The starting design was a 79-residue helical minibinder set against the ParE-like toxin of a type II ParDE toxin-antitoxin system from Betaproteobacteria. All structures, and every gain or loss in binding, were computed predictions that no experiment checked.

Target sequence: MKRVRFHEAARDELIHEVLYYKSISAALGERFMAAVEQAVQLAAEFPAMGSPYRHGTRRCFPRKFPFSVVYVEREDEIHVLALAPDSRKPGYWRARRNDG

Starting binder sequence: MSKIEKVAEFAMKELGLSKEEAMALAKYIKNSGFVPQSLIEEKDPITDEQWEKGQKLMERYKKSPKMKEVMALFAKLFN

This is the structural model for those sequences.
Amino acid sequence: MKRVRFHEAARDELIHEVLYYKSISAALGERFMAAVEQAVQLAAEFPAMGSPYRHGTRRCFPRKFPFSVVYVEREDEIHVLALAPDSRKPGYWRARRNDG
Amino acid sequence: MSKIEKVAEFAMKELGLSKEEAMALAKYIKNSGFVPQSLIEEKDPITDEQWEKGQKLMERYKKSPKMKEVMALFAKLFN
Repeated sequence: MKRVRFHEAARDELIHEVLYYKSISAALGERFMAAVEQAVQLAAEFPAMGSPYRHGTRRCFPRKFPFSVVYVEREDEIHVLALAPDSRKPGYWRARRNDG
Repeated sequence: MSKIEKVAEFAMKELGLSKEEAMALAKYIKNSGFVPQSLIEEKDPITDEQWEKGQKLMERYKKSPKMKEVMALFAKLFN
């Protein structure tokens, strides 16, 4: 299982969305966080399984939430570049791929 | 034979699973975040029982080289 590293901006997106769902209810916030964690953990276990996506990335899909976890597989980690809402323009995270 | 049935049949052979177990695992893989929701809605719905069974099977076998082969077939057929 590869290590998981969130780009700083992806971590900020996750925090923002967890807080949004928690403001609706604690249970919804917990379900959202669990769905993201499950998707990320499976991607870390099976990095090649994520759907090929733009700019050499892959994505996986937190169950029952309208988001994509956008990541790249690196030698010793998966690097999560975005927690991208379905409503945002594809590829807004492109520059993050180069931040290492 | 459907794509989900092909994955289940392969899991039966590689992991020694029953047909019920293999189908639960195949559906779990499809529903767990590797394909867009639109590709799973009508064809391969998963019950709560199948989800729990598939999750348990994934945890049991996730480090097996044979599970990697099951996942590779899934990716070939669905991605």

The binder covered a hydrophobic patch formed by target L42, F46 and M49, using F34 in the loop after helix 2, M58 and K62 in helix 3, and M67, M71, F74 and A75 in helix 4. Nearby, binder Y28 hydrogen-bonded to target Q38, and binder G33 paired backbones with target F61. Each mutant was built on the best design so far, called the parent. Residues below belong to the binder unless marked as the target's.

M71Y replaced a helix 4 methionine that lay against target F46 and M49. The result was a large predicted loss. The mutant could not be placed reliably on the target, perhaps because a rigid, polar-tipped ring did not fit where a flexible chain had been.

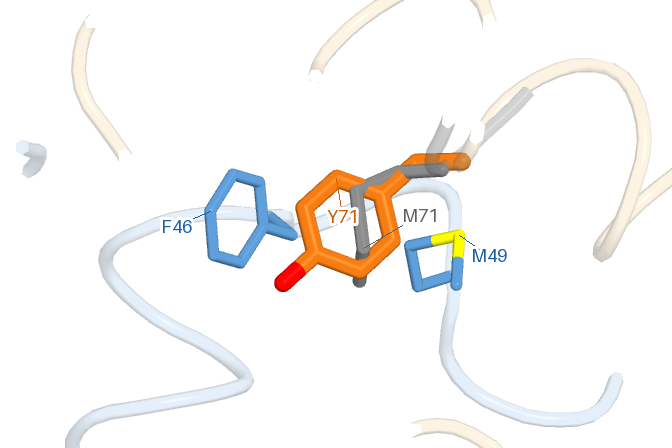
M71Y beside target F46 and M49, with the old side chain gray, the new one orange and target residues blue. Throughout, dashed lines are the polar contacts of just the one model drawn; some don't hold up in repeat predictions, and the text doesn't count them.

The next mutant combined W51Y, M71I and A75V. W51 in helix 3 had touched target Q38 and R63, M71 target F46 and M49, and A75 target M49. Together they gave a large predicted loss. No dependable complex emerged. Two branched side chains may have crowded the helix 4 face, but no single substitution could be blamed.

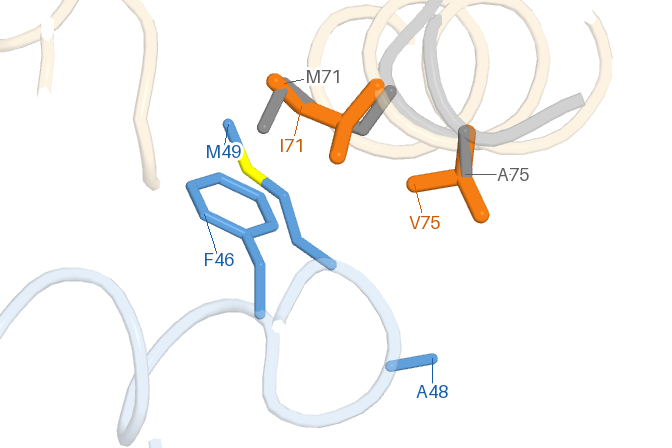
M71I and A75V with target F46, A48 and M49.

K62E and M67V changed two residues resting on target F46, with K62 also lying along target E45. A large loss was predicted, and the mutant's position on the target was uncertain. Glutamate may have been repelled by target E45, and valine may have been too short to cover the ring.

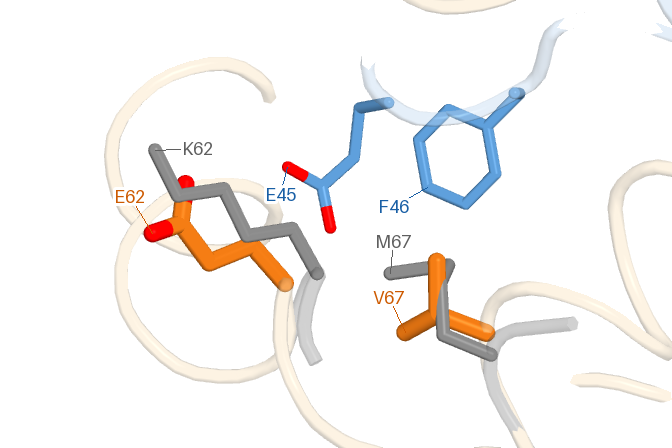
K62E and M67V near target E45 and F46, with the mutant laid onto the parent's pose.

V35R lengthened a loop residue that had only grazed target F61. It brought a large predicted gain and became the parent. The arginine hydrogen-bonded to the backbone of target M49, so its reach and polar tip probably supplied an anchor that valine could not. S32 also gained a hydrogen bond to target Q38 and M58 reached target L42, while N79 lost its bond to the target M49 backbone.

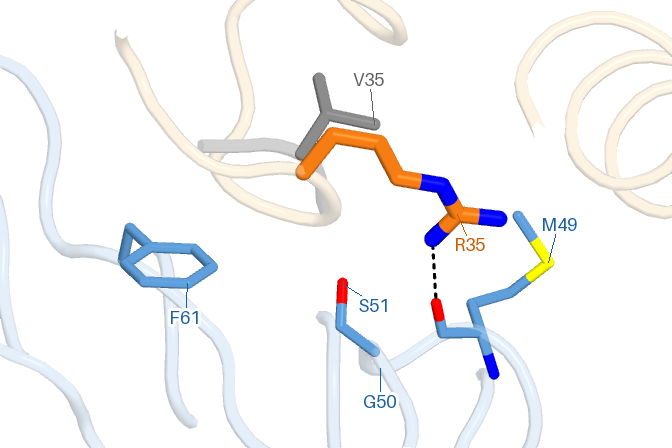
V35R with target M49, G50, S51 and F61.

F34L, R35S and Q37M altered the same loop. F34 had covered target L42 and M49 and made a backbone hydrogen bond to target S51, R35 had held the target M49 backbone, and Q37 had no lasting contact. The outcome was a predicted loss. The binder shifted, leaving L34 brushing target S51 and F61, S35 against target F61, and M37 free. Giving up both the ring's packing and the arginine's bond was a plausible cause.

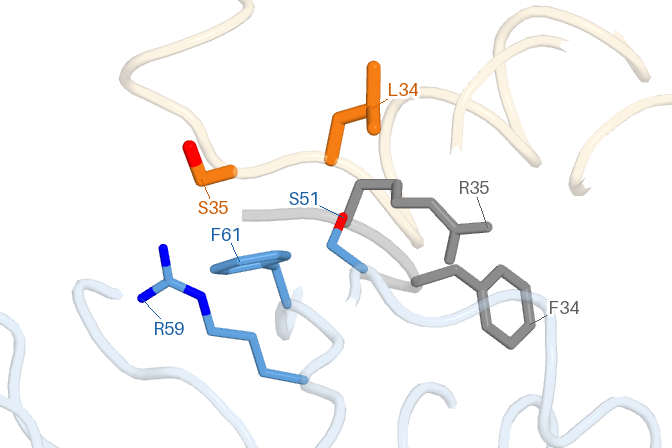
F34L and R35S near target S51, R59 and F61, with the parent laid onto the new pose.

Y28Q, S32Y and M58V came together. Y28 and S32 in helix 2 had hydrogen-bonded to target Q38, Y28 had also touched target L42, and M58 had spanned target L42 and F46. The predicted loss was large. In a shifted pose, Y32 made extensive contact with target A39, L42, A43, M49, C60 and F61. However, Q28 and V58 hardly reached the patch and F34 came off it, which may have outweighed anything the new tyrosine offered.

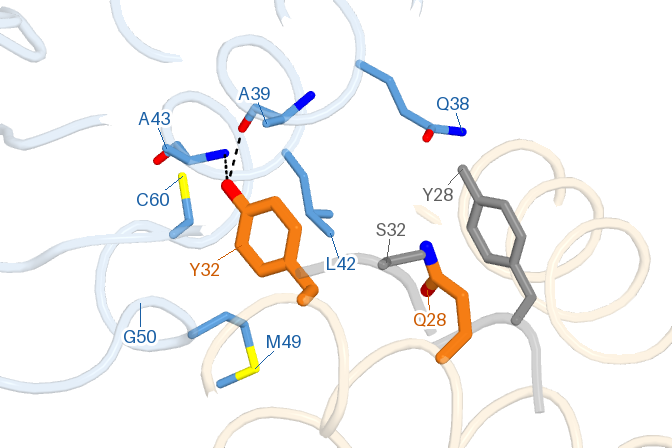
S32Y and Y28Q with target Q38, A39, L42, A43, M49 and C60.

K62G and F74A cut away side chains that had leaned on target E45 and M49, respectively. This mutant showed a predicted loss. G62 scarcely met target F46, A74 had no stable contact, and the binder moved, losing the bonds from Y28 and S32 to target Q38. Reduced packing was a likely reason, and glycine may also have loosened helix 3.

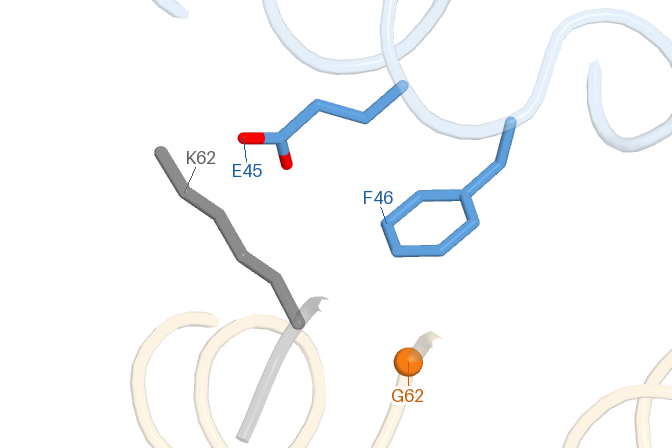
K62G beside target E45 and F46.

Q55E put a charge on a helix 3 residue in faint contact with target Q38. Predicted binding was essentially unchanged, and the parent was kept. E55 found no steady partner, suggesting that the position mattered little in this pose.

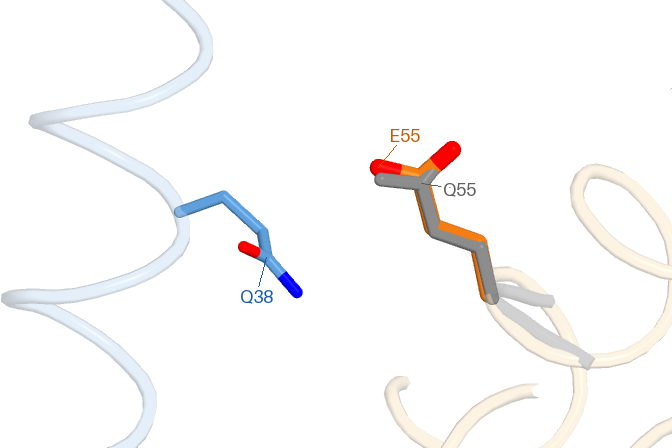
Q55E near target Q38.

F74L exchanged the helix 4 ring resting on target M49 for leucine. A large predicted loss followed, with no trustworthy placement of the binder. Hydrophobicity alone seemed insufficient here, although the contacts did not explain why leucine fared worse than the mutant containing alanine.

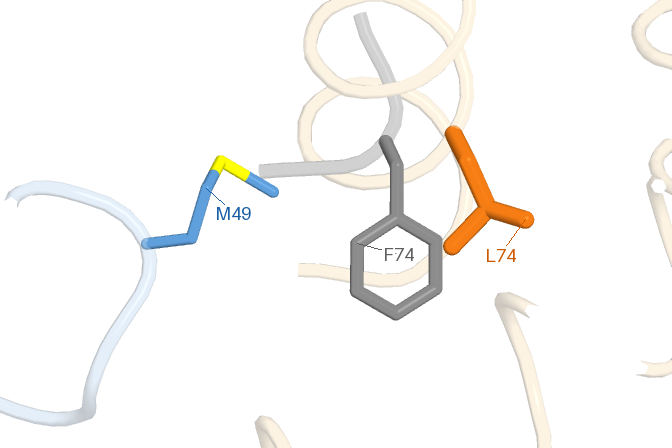
F74L beside target M49.

M71R placed arginine where methionine had bridged target F46 and M49. It produced a large predicted loss. The complex could not be modelled with confidence, consistent with the cost of burying a charge between nonpolar side chains.

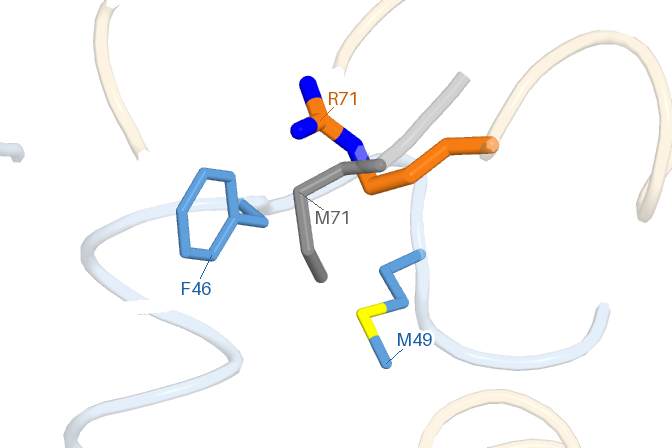
M71R with target F46 and M49.

A75V, now alone, enlarged the alanine facing target M49. The prediction was a loss. Valine still touched the same methionine, so the contacts gave no clear explanation. Its extra bulk or weaker preference for helices may have been responsible.

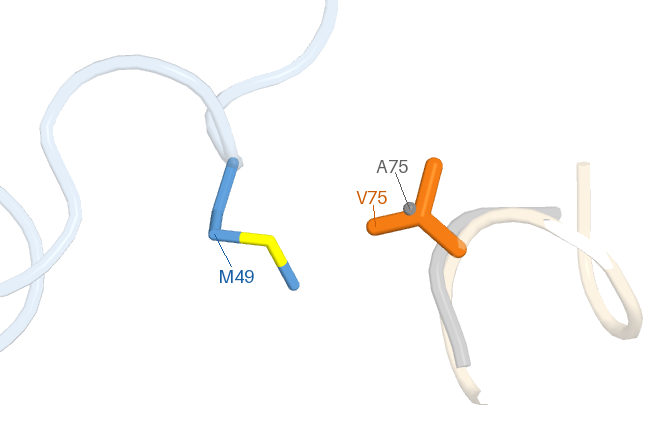
A75V beside target M49.

F34R, K62M and M71W spanned the patch. F34 had sat on target L42 and M49, K62 on target E45, and M71 on target F46 and M49. The combination led to a large predicted loss. M62 touched target E45 and F46, and W71 kept the old partners, but the binder shifted and R34 took over from R35 in bonding to the target M49 backbone. That bond may have been a poor trade for nonpolar packing, though the three effects could not be separated.

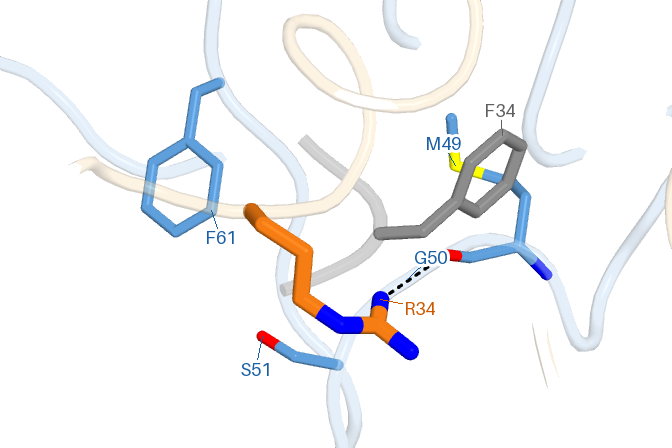
F34R near target M49, G50, S51 and F61, with the parent laid onto the new pose.

I46E changed a loop isoleucine that only skimmed target R63. The mutant suffered a large predicted loss. E46 formed a salt bridge with target R63, yet S32 and W51 both lost contact with target Q38. The isoleucine may have supported the binder's own fold in a way that a charge pair could not replace.

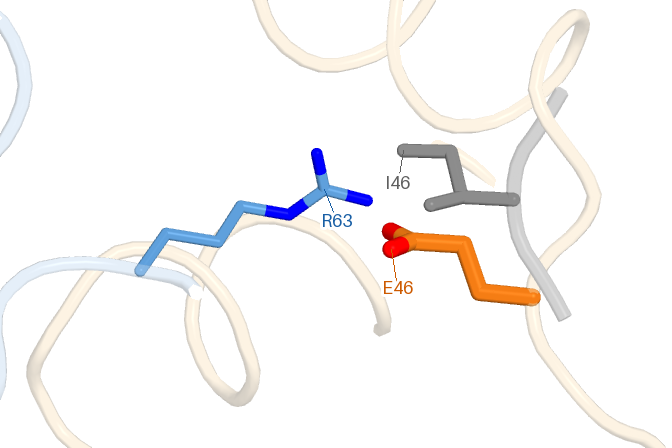
I46E near target R63.

S32H, F34Y and L77E were made together. S32 had hydrogen-bonded to target Q38, F34 had covered target L42 and M49, and L77 in helix 4 had no regular target contact. This gave a predicted gain, and all three passed into the new parent. H32 settled against target Q38, A39, L42 and M49 and paired backbones with target F61, while Y34 only brushed target S51 and F61 and E77 stayed free. In the shifted pose, G33 paired with target S51 instead of F61, and R35 released the target M49 backbone. Histidine appeared to inherit the packing role of F34, although it was never tested alone. Unlike the earlier Y32, it had Y28 and M58 still in place.

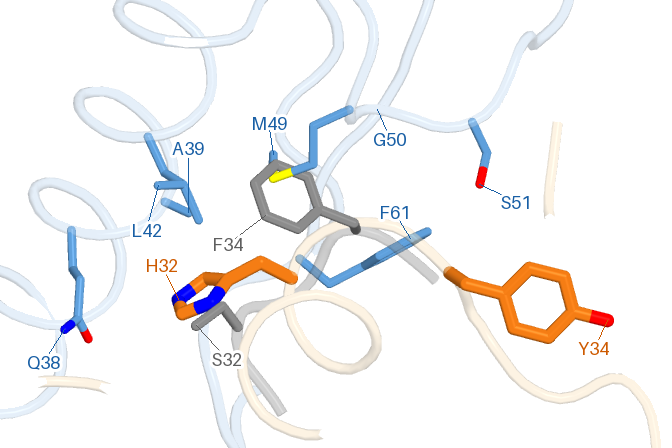
S32H and F34Y with target Q38, A39, L42, M49, S51 and F61.

Y28N shortened the tyrosine that both lay against target Q38 and hydrogen-bonded to it. It came out as a predicted loss. N28 made no lasting contact, H32 lost its packing against target Q38, and G33 lost its backbone pairing with target S51. Asparagine was probably too short to hold this edge of the interface.

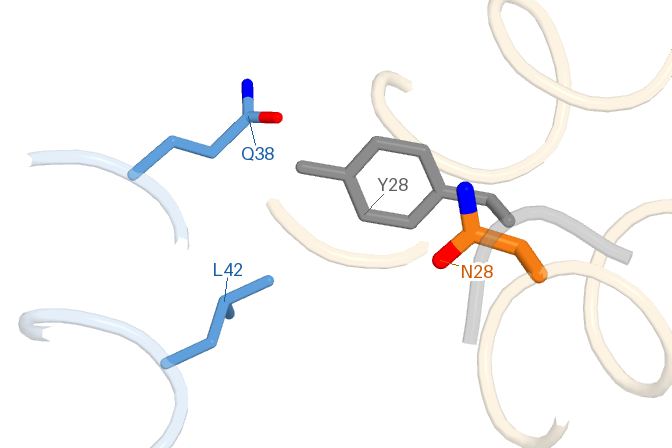
Y28N with target Q38 and L42.

N79T altered the C-terminal residue, which had hydrogen-bonded to the backbone of target A48 and G50 and touched target P52. No appreciable change was predicted, so the parent stayed. T79 rested on target S51 and P52, and that packing may have offset the missing bonds.

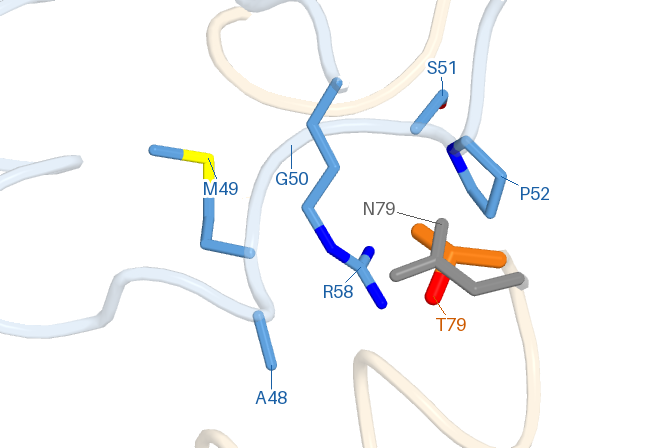
N79T with target A48, G50, S51 and P52.

Q37K and Q55E replaced two glutamines, the first without a steady contact and the second just reaching target Q38. The pair yielded a predicted gain and was carried forward. E55 now lay against target Q38 and hydrogen-bonded to it, H32 added bonds to target Q38 and the target F61 backbone, and Y34 settled on target S51. Since Q55E had been neutral earlier, the changed pose may have brought it within reach. K37 had no stable partner, but a contribution through its charge or the loop's shape remained possible.

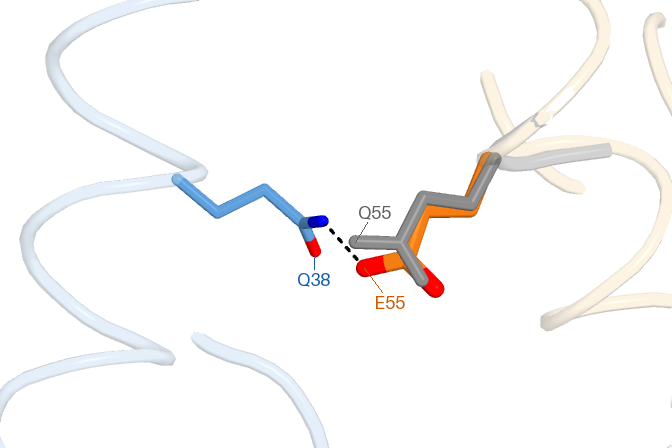
Q55E beside target Q38.

D48Y replaced a helix 3 aspartate that formed salt bridges with target R63 and K64. A predicted loss resulted. Tyrosine made only glancing contact with target R63, and P36 came away from target F61. Removing the negative charge opposite two basic residues was the likely cause.

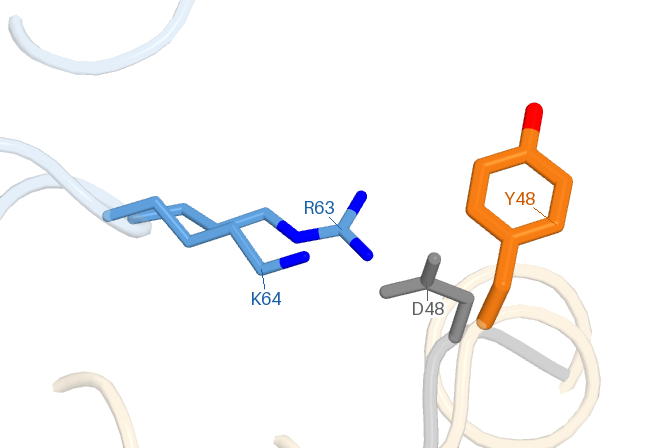
D48Y with target R63 and K64.

The best design overall carried S32H, F34Y, V35R, Q37K, Q55E and L77E. It showed a large predicted gain over the start, and its interface was modelled with confidence.

Final binder sequence: MSKIEKVAEFAMKELGLSKEEAMALAKYIKNHGYRPKSLIEEKDPITDEQWEKGEKLMERYKKSPKMKEVMALFAKEFN

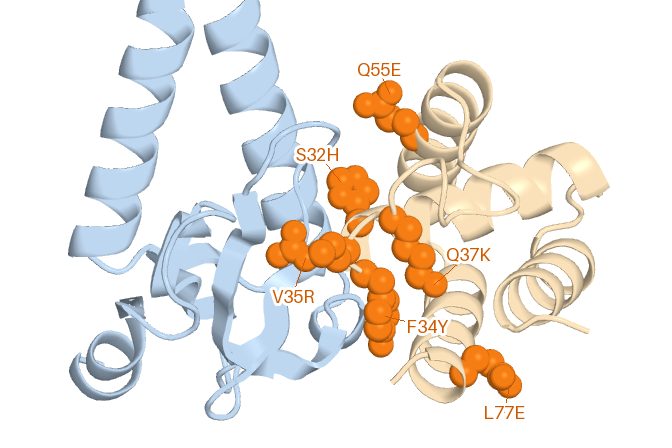
The final complex, with the target pale blue, the binder pale orange and side chains that differ from the start as orange spheres.

The predictions favored a close nonpolar fit over target L42, F46 and M49, supplied by flexible methionines at binder positions 58, 67 and 71 and phenylalanine at 74, with a small alanine at 75. Beside that patch, the best design surrounded target Q38 with hydrogen-bonding side chains, Y28, H32 and E55, while the backbones of H32 and G33 paired with target F61 and S51. Arginine at 35 gave the only predicted gain traceable to one substitution, and it ended up against target F61 and salt-bridged to target D86, despite lying near target R59. Complementary charges lined the rim, with D48 facing target R63 and K64, and binder K63 facing target E45. Position 79 tolerated either asparagine or threonine. The predictions disfavored a bulky ring or a charge at 71, smaller side chains at 28 or 74, valine at 75, removal of the acid at 48, and trading the hydrophobic I46 for a salt bridge.